The surface covered by our binder ran across helices, loops and strands of a GNAT family N-acetyltransferase from Glutamicibacter, with hydrophobic side chains scattered among charged ones. Every structure and outcome you will meet here was computed, and none was measured in an assay.

The target sequence: MNGTGNELAIERIDVQHEAAVQQLFQSNREYCVRVTGAPATADAAFKALSELPPGVDAQNKIDLGLWEGSELAVFADLILGWPHADTAHIGLLMVSTSAKSRGYGRRMHEEVLNLVAKHPQITRLRISIVQSNADLAEGFWQRMGYRNTGESFAYTAGTVQSTAHIWMRPVGRSTGAQGERSL

The starting minibinder, 63 residues long: MKRLSTEEQLELFEEFAKENGLDENKEAKWVESENGRYFFPELKDEELLKKFREYYKDYEKRR

Folding the sequences together gives this model.
């Protein structure tokens, strides 16, 4: 069971995994152009693995990798308790271009939900969608249960000047609680 | 994980800059992010940038 190439595993990662995350960013050229105006810079992965907002306890940044064998298929960045104590923020959920349409984004999001559920003070998940990437991003997040809150802020990265829109969902699943059939 | 805080990251860059004869005021900038700013190295020399990333990783391992 040494898991070479046929097994999926989700594990915590850090700056020691920079090379794999950098390859993932480089494979996602369209995303990088939409949100920064250019393909991934040489330090894109390093920034993603090291950045956290000022004053956030470093242990509340959690980076996850979904590995298909030795290949990193999904990267997710999670910050617990930010910007509010009851909130978990997903800073990025990026699926390798070669792994798209295999349900891996949903699989990683399920892992994020499982992790966040272990923290009872967290009642909602938060993401931002940069307007210049909205037409590619909104469908996935809508399917994951997020809704636009109407909050936004100015966004600047590289040559891109845009707006980041805040979407949220509750941690628990919504239940329509009626049976599947009429009686 | 022995992840560095933002304050520790800034201190580490200042040490790196001193050791490499860099003017930190020219080699770093504020980066605007959601709800805040970060002091971020802007190293144009790609070999120095690679050197800083390795410096950071080595420091983080030793903690």
């Amino acid at each position: 069971m040494n898991g070479t190439g046929n097994e999926l595993a989700i594990e915590r990662i850090d700056v020691q995994h920079e090379a794999a995350v950098q390859q993932l960013f480089q494979s996602n050229r369209e995303y990088c152009v939409r949100v920064t105006g250019a393909p991934a810079t040489a330090d894109a992965a390093f920034k993603a693995l090291s950045e956290l907002p000022p004053g956030v306890d470093a242990q509340n940044k959690i980076d996850l990798g979904l590995w298909e064998g030795s290949e990193l298929a999904v990267f997710a960045d999670l910050i617990l308790g930010w910007p509010h104590a009851d909130t978990a923020h997903i800073g990025l959920l990026m699926v390798s271009t070669s792994a798209k349409s295999r349900g891996y984004g949903r699989r990683m999001h399920e892992e994020v939900l499982n992790l966040v559920a272990k923290h009872p003070q967290i009642t909602r998940l938060r993401i931002s969608i940069v307007q210049s990437n909205a037409d590619l991003a909104e469908g996935f997040w809508q399917r994951m249960g997020y809704r636009n809150t109407g909050e936004s802020f100015a966004y600047t990265a590289g040559t891109v000047q845009s707006t980041a829109h805040i979407w949220m969902r509750p941690v628990g699943r919504s239940t329509g609680a009626q049976g599947e059939r009429s009686l | 994980m022995k992840r560095l805080s933002t304050e520790e990251q800034l201190e580490l860059f200042e040490e790196f800059a001193k050791e490499n004869g860099l003017d930190e005021n020219k080699e770093a900038k504020w980066v605007e992010s959601e709800n805040g700013r970060y002091f971020f190295p802007e190293l144009k020399d790609e070999e120095l940038l690679k050197k800083f990333r390795e410096y950071y990783k080595d420091y983080e391992k030793r903690r």

The binder's first helix touched the target's backbone, loops contacted it on either side of that helix, and the second helix lay along the target's V15, E18 and F46. A script made substitutions in the binder, and each design was compared with the best so far, which I will call the reference.

We began with K to I at position 57, and predicted binding was reduced. In the second helix, the lysine had rested against the target's V15 while forming a salt bridge with E18. Isoleucine kept only the hydrophobic contact. Losing the charge pair probably cost more than a few new contacts elsewhere repaid.

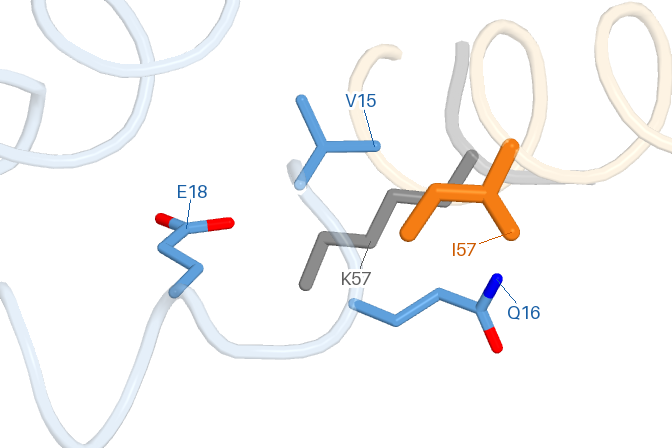
K to I at position 57 near target V15, Q16 and E18, with the old side chain gray, the new one orange and target residues blue. Dashes in these pictures mark polar contacts in a single prediction; only those that persist from model to model count as bonds in the text.

Next came R to I at position 53 with Y to D at position 56, and computed binding fell sharply. The binder's R53 had paired with target E18 and leaned on F46, while its Y56 had covered target V15, F46 and S50. The new design could not be placed reliably. Removing a salt bridge and putting an acid on a hydrophobic patch could each have contributed.

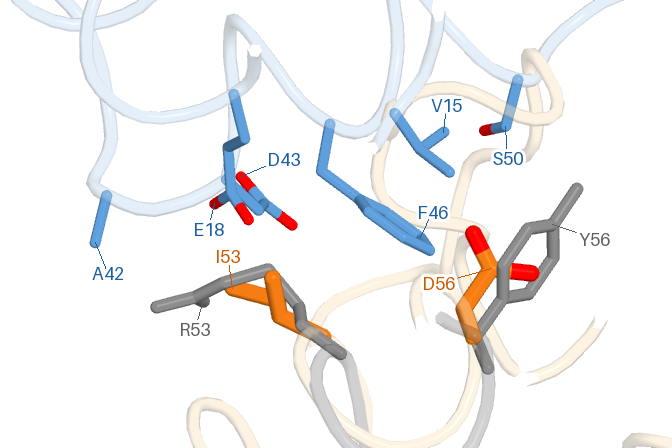
R to I at position 53 and Y to D at position 56, laid onto the earlier pose, near target V15, E18, F46 and S50.

With Y to F at position 56 and E to Y at position 60, predicted binding improved. Phenylalanine kept the tyrosine's contacts. Further along the helix, the glutamate had only grazed target V15 and Q16, whereas the new tyrosine lay against both, and against D14, to which it also hydrogen-bonded. A ring with a hydroxyl plausibly suited that partly polar loop better than an acid did. Both substitutions entered the reference.

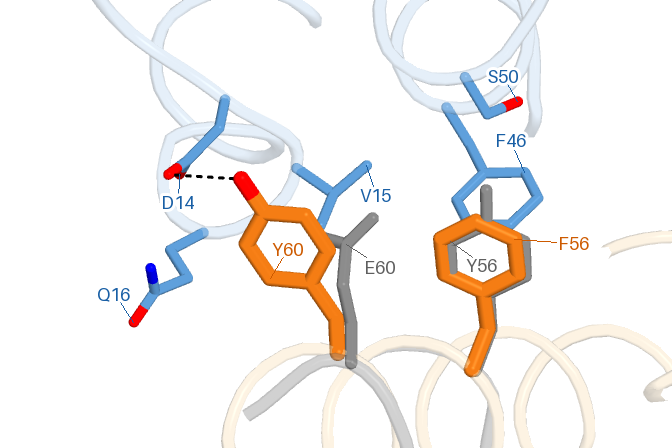
Y to F at position 56 and E to Y at position 60, near target D14, V15, Q16, F46 and S50.

Changing Y to K at position 38 and F to P at position 39 made computed binding go down. In the binder's long loop, Y38 had spread over target E51, L52 and P53, and lysine replaced all that with a salt bridge to E51. Neither residue at position 39 held a steady contact. The lost ring may have mattered, but proline could also have reshaped the loop.

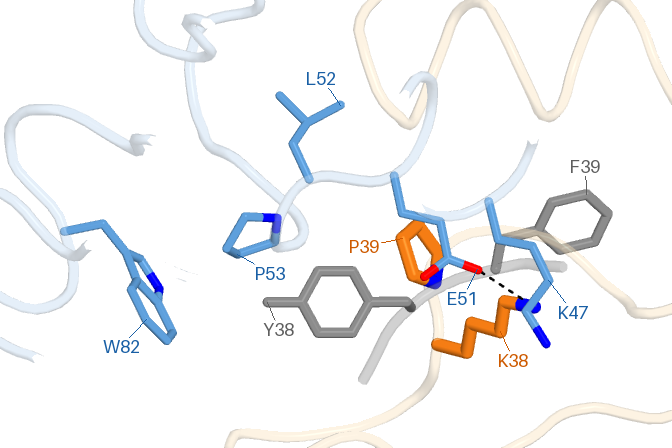
Y to K at position 38 and F to P at position 39, near target E51, L52 and P53.

A design combining F to P at position 39, L to S at position 49 and F to Y at position 56 outperformed the reference in silico. The proline had no lasting contact, serine largely gave up leucine's contact with target D43, and the restored tyrosine touched V15 and F46 but not S50. Elsewhere, binder R53 reached target D43, and binder E42 paired with target K47, though it also approached the like-charged D43. These indirect changes may explain the gain, but no single substitution could be credited. All three were carried forward.

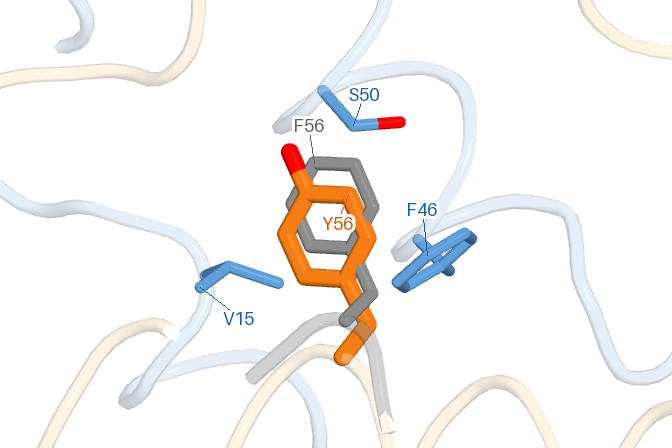
F to Y at position 56, near target V15, F46 and S50.

Then came R to Y at position 53 alone, which greatly reduced predicted binding. Arginine had bridged to target E18 and lain against D43 and F46. With tyrosine, no dependable pose emerged. This site, flanked by acids, apparently needed something that a neutral ring could not supply.

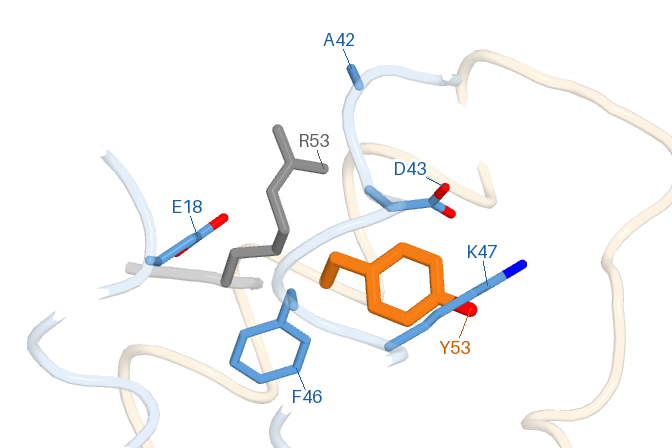
R to Y at position 53, near target E18, D43 and F46.

After R to Y at position 37, predicted binding was essentially unchanged. This loop arginine had touched target P53 and paired with D77, but also sat near the positive K61. Tyrosine instead lay along target E51, L52 and P53. Broader packing and relief from repulsion perhaps balanced the lost salt bridge. The reference stood.

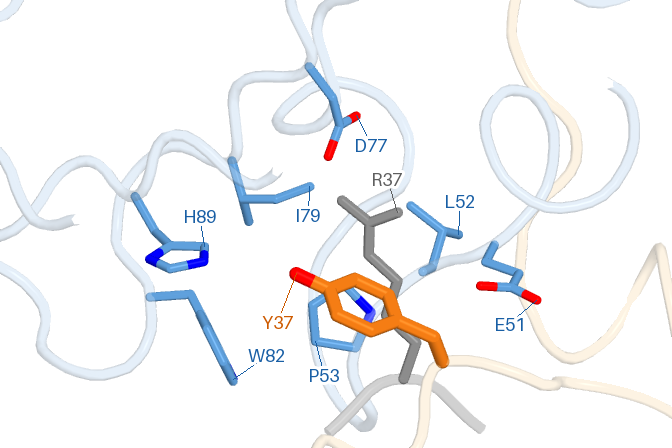
R to Y at position 37, near target E51, L52, P53 and D77.

Substituting Y to F at position 38 left computed binding about level. In this reference the tyrosine rested on target P54, while phenylalanine found no stable partner, and binder N35 picked up target W82. The hydroxyl seemed dispensable, but the substitution was not adopted.

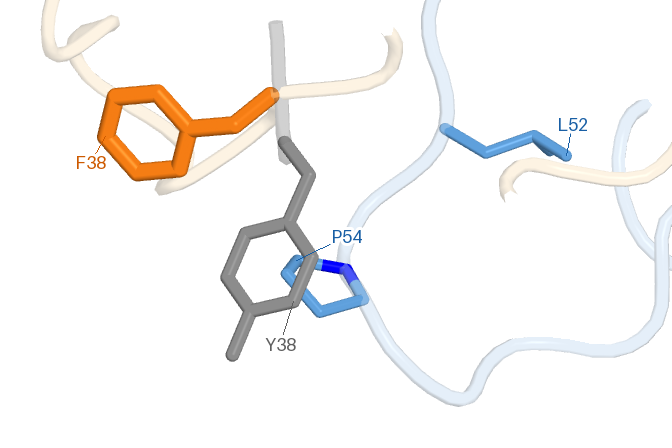
Y to F at position 38, near target L52 and P54.

The design with S to D at position 33 and R to Q at position 53 was predicted to bind worse. The loop serine had hydrogen-bonded to target E51, a poor partner for aspartate, which made no steady contact. Glutamine stayed on target F46 but lost E18 and D43. Either loss could have been responsible.

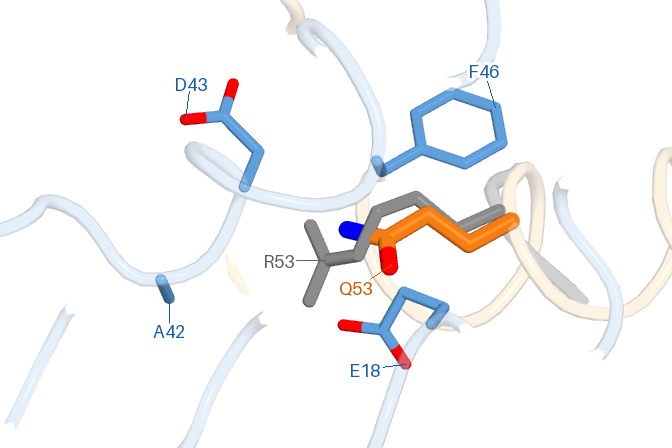
R to Q at position 53, near target E18, D43 and F46.

Together, N to G at position 35, K to R at position 57 and K to F at position 61 underperformed in silico. Glycine gave up the asparagine's hydrogen bond to target H89. Arginine kept the salt bridge to target E18 but lost lysine's packing on V15 and E18. Phenylalanine settled on target Q16, which binder Y60 no longer covered. The new contacts, including some from binder E34, apparently failed to offset the losses.

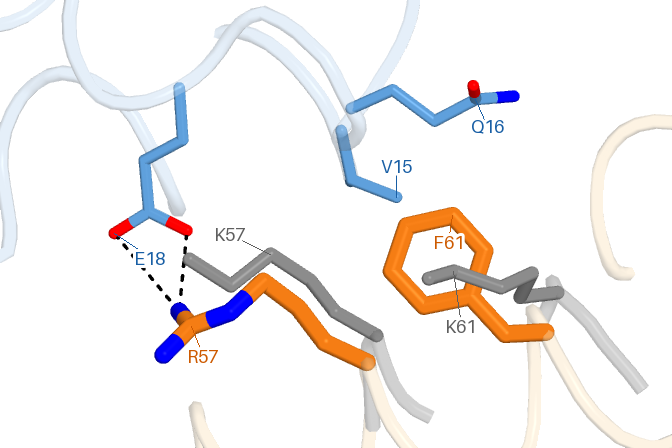
K to R at position 57 and K to F at position 61, near target V15, Q16 and E18.

For Q to M at position 9 with R to L at position 53, computed binding went down steeply. In the first helix, glutamine had hydrogen-bonded to the backbone of target S50, and methionine touched F46 instead. Leucine lay against target E18 and F46 but could form no salt bridge. The binder shifted on the surface, suggesting that these polar links had helped hold it in register.

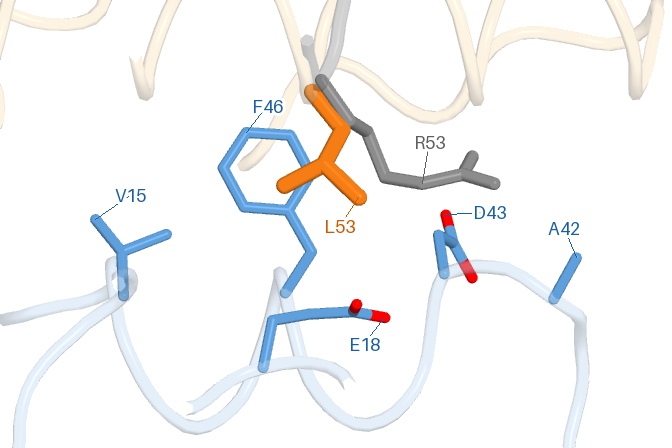
R to L at position 53, near target E18, D43 and F46.

Another design carried R to E at position 3, R to I at position 53 and K to W at position 57, and was predicted to bind far worse. The binder's R3 had hydrogen-bonded to the backbone of target L49 and K61 and paired with D63, which a glutamate would be expected to repel. The other substitutions removed both positive partners of target E18. No convincing pose remained, and the blame could not be divided.

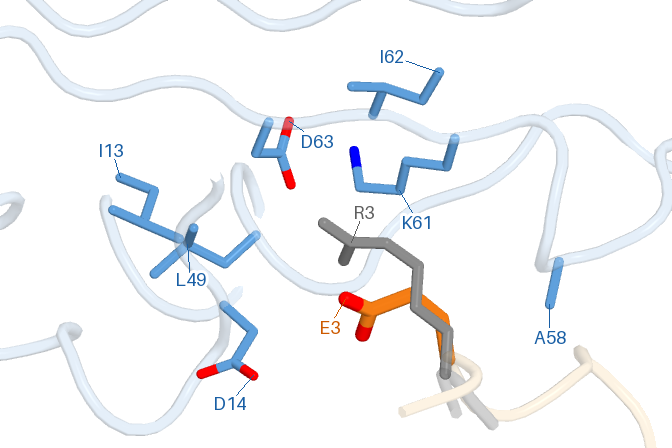
R to E at position 3, near target L49, A58, K61 and D63.

With R to K at position 53, Y to V at position 56 and Y to R at position 60, predicted binding was heavily reduced. The model could not settle on a pose. Position 53 stayed positive, but the tyrosines that had covered target D14, V15, Q16 and F46 were gone. Valine was probably too small to replace a ring, though any of the three might have done the damage.

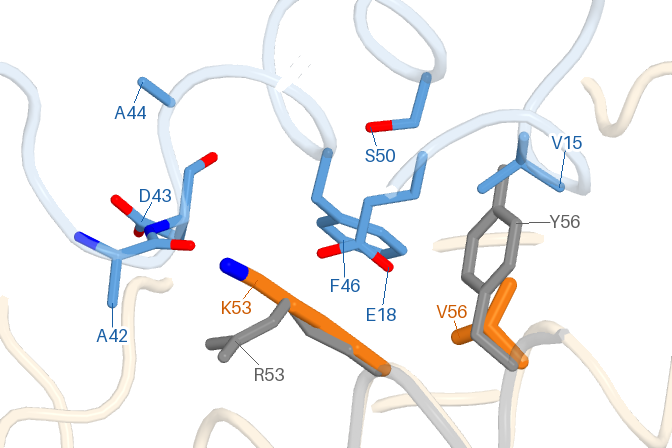
R to K at position 53 and Y to V at position 56, laid onto the earlier pose, near target V15, E18, D43 and F46.

We then saw N to F at position 35, and computed binding went up. Asparagine had offered a hydrogen bond to target H89. Phenylalanine instead nestled among target E51, P53, W82 and H89, where its flat hydrophobic face plausibly suited the surrounding rings. As the only substitution, it could take the credit, and it joined the reference.

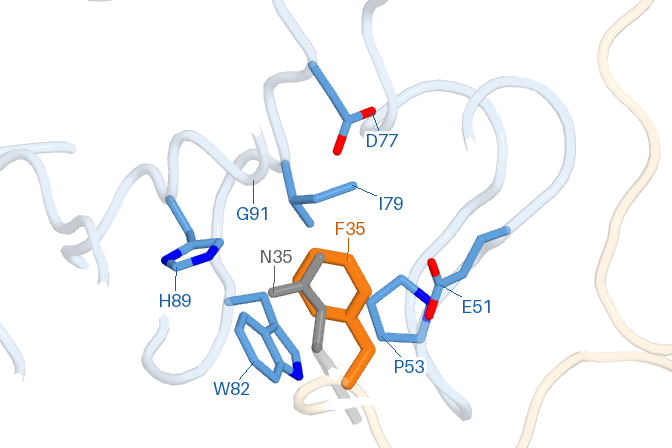
N to F at position 35, near target E51, P53, W82 and H89.

Pairing E to W at position 46 with R to K at position 53 gave a design that underperformed by a wide margin in silico. The helix glutamate had just brushed target A42, and tryptophan held no steady contact. Lysine kept arginine's partners, adding a salt bridge to target D43 and a hydrogen bond to the backbone of A42. Binder S33 lost its bond to target E51, but the contacts did not explain so large a drop.

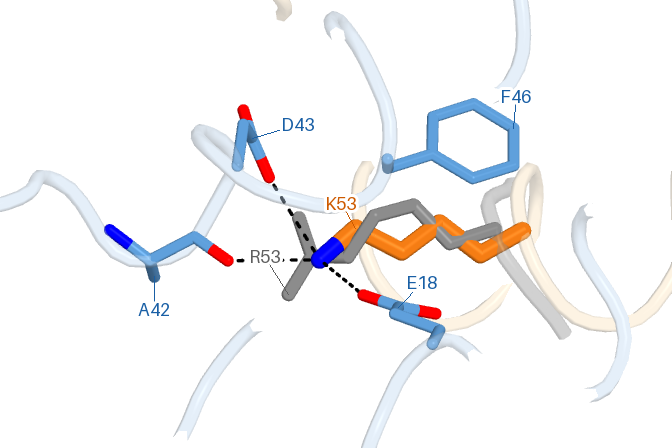
R to K at position 53, near target E18, A42, D43 and F46.

The best design overall therefore carried N to F at position 35, F to P at position 39, L to S at position 49 and E to Y at position 60. It had a confidently modelled interface and was predicted to bind far better than the start.

Its sequence: MKRLSTEEQLELFEEFAKENGLDENKEAKWVESEFGRYPFPELKDEELSKKFREYYKDYYKRR

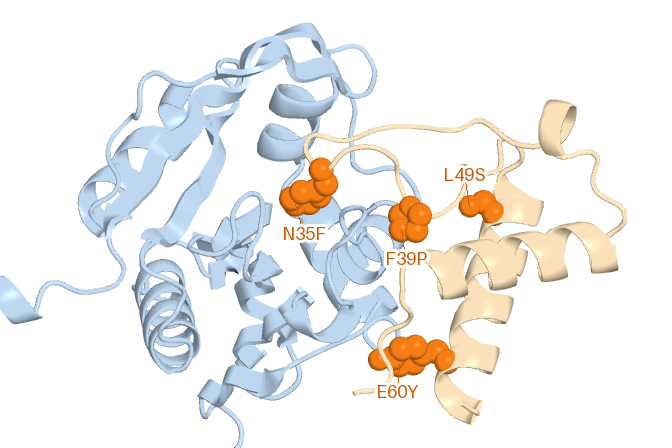
The final complex, with the target pale blue, the binder pale orange and side chains that differ from the start as orange spheres.

So what did this target want? The predictions favored arginine at binder position 53 and lysine at 57, both paired with target E18 while lying against hydrophobic neighbors. They favored aromatic rings at three binder positions: tyrosine or phenylalanine at 56 over target V15 and F46, tyrosine at 60 along D14 to Q16, and phenylalanine at 35 beside P53, W82 and H89. The binder's R3, Q9 and S33 supplied hydrogen bonds that appeared worth keeping, though none was tested alone. Positions 37 and 38 each tolerated a different aromatic side chain.

Above all, the predictions argued against replacing the binder's R53. Every design that did so lost ground, even with lysine, although only tyrosine was tried in isolation. They also disfavored removing the charge at position 57 and, less certainly, placing acids at positions 3, 33 or 56.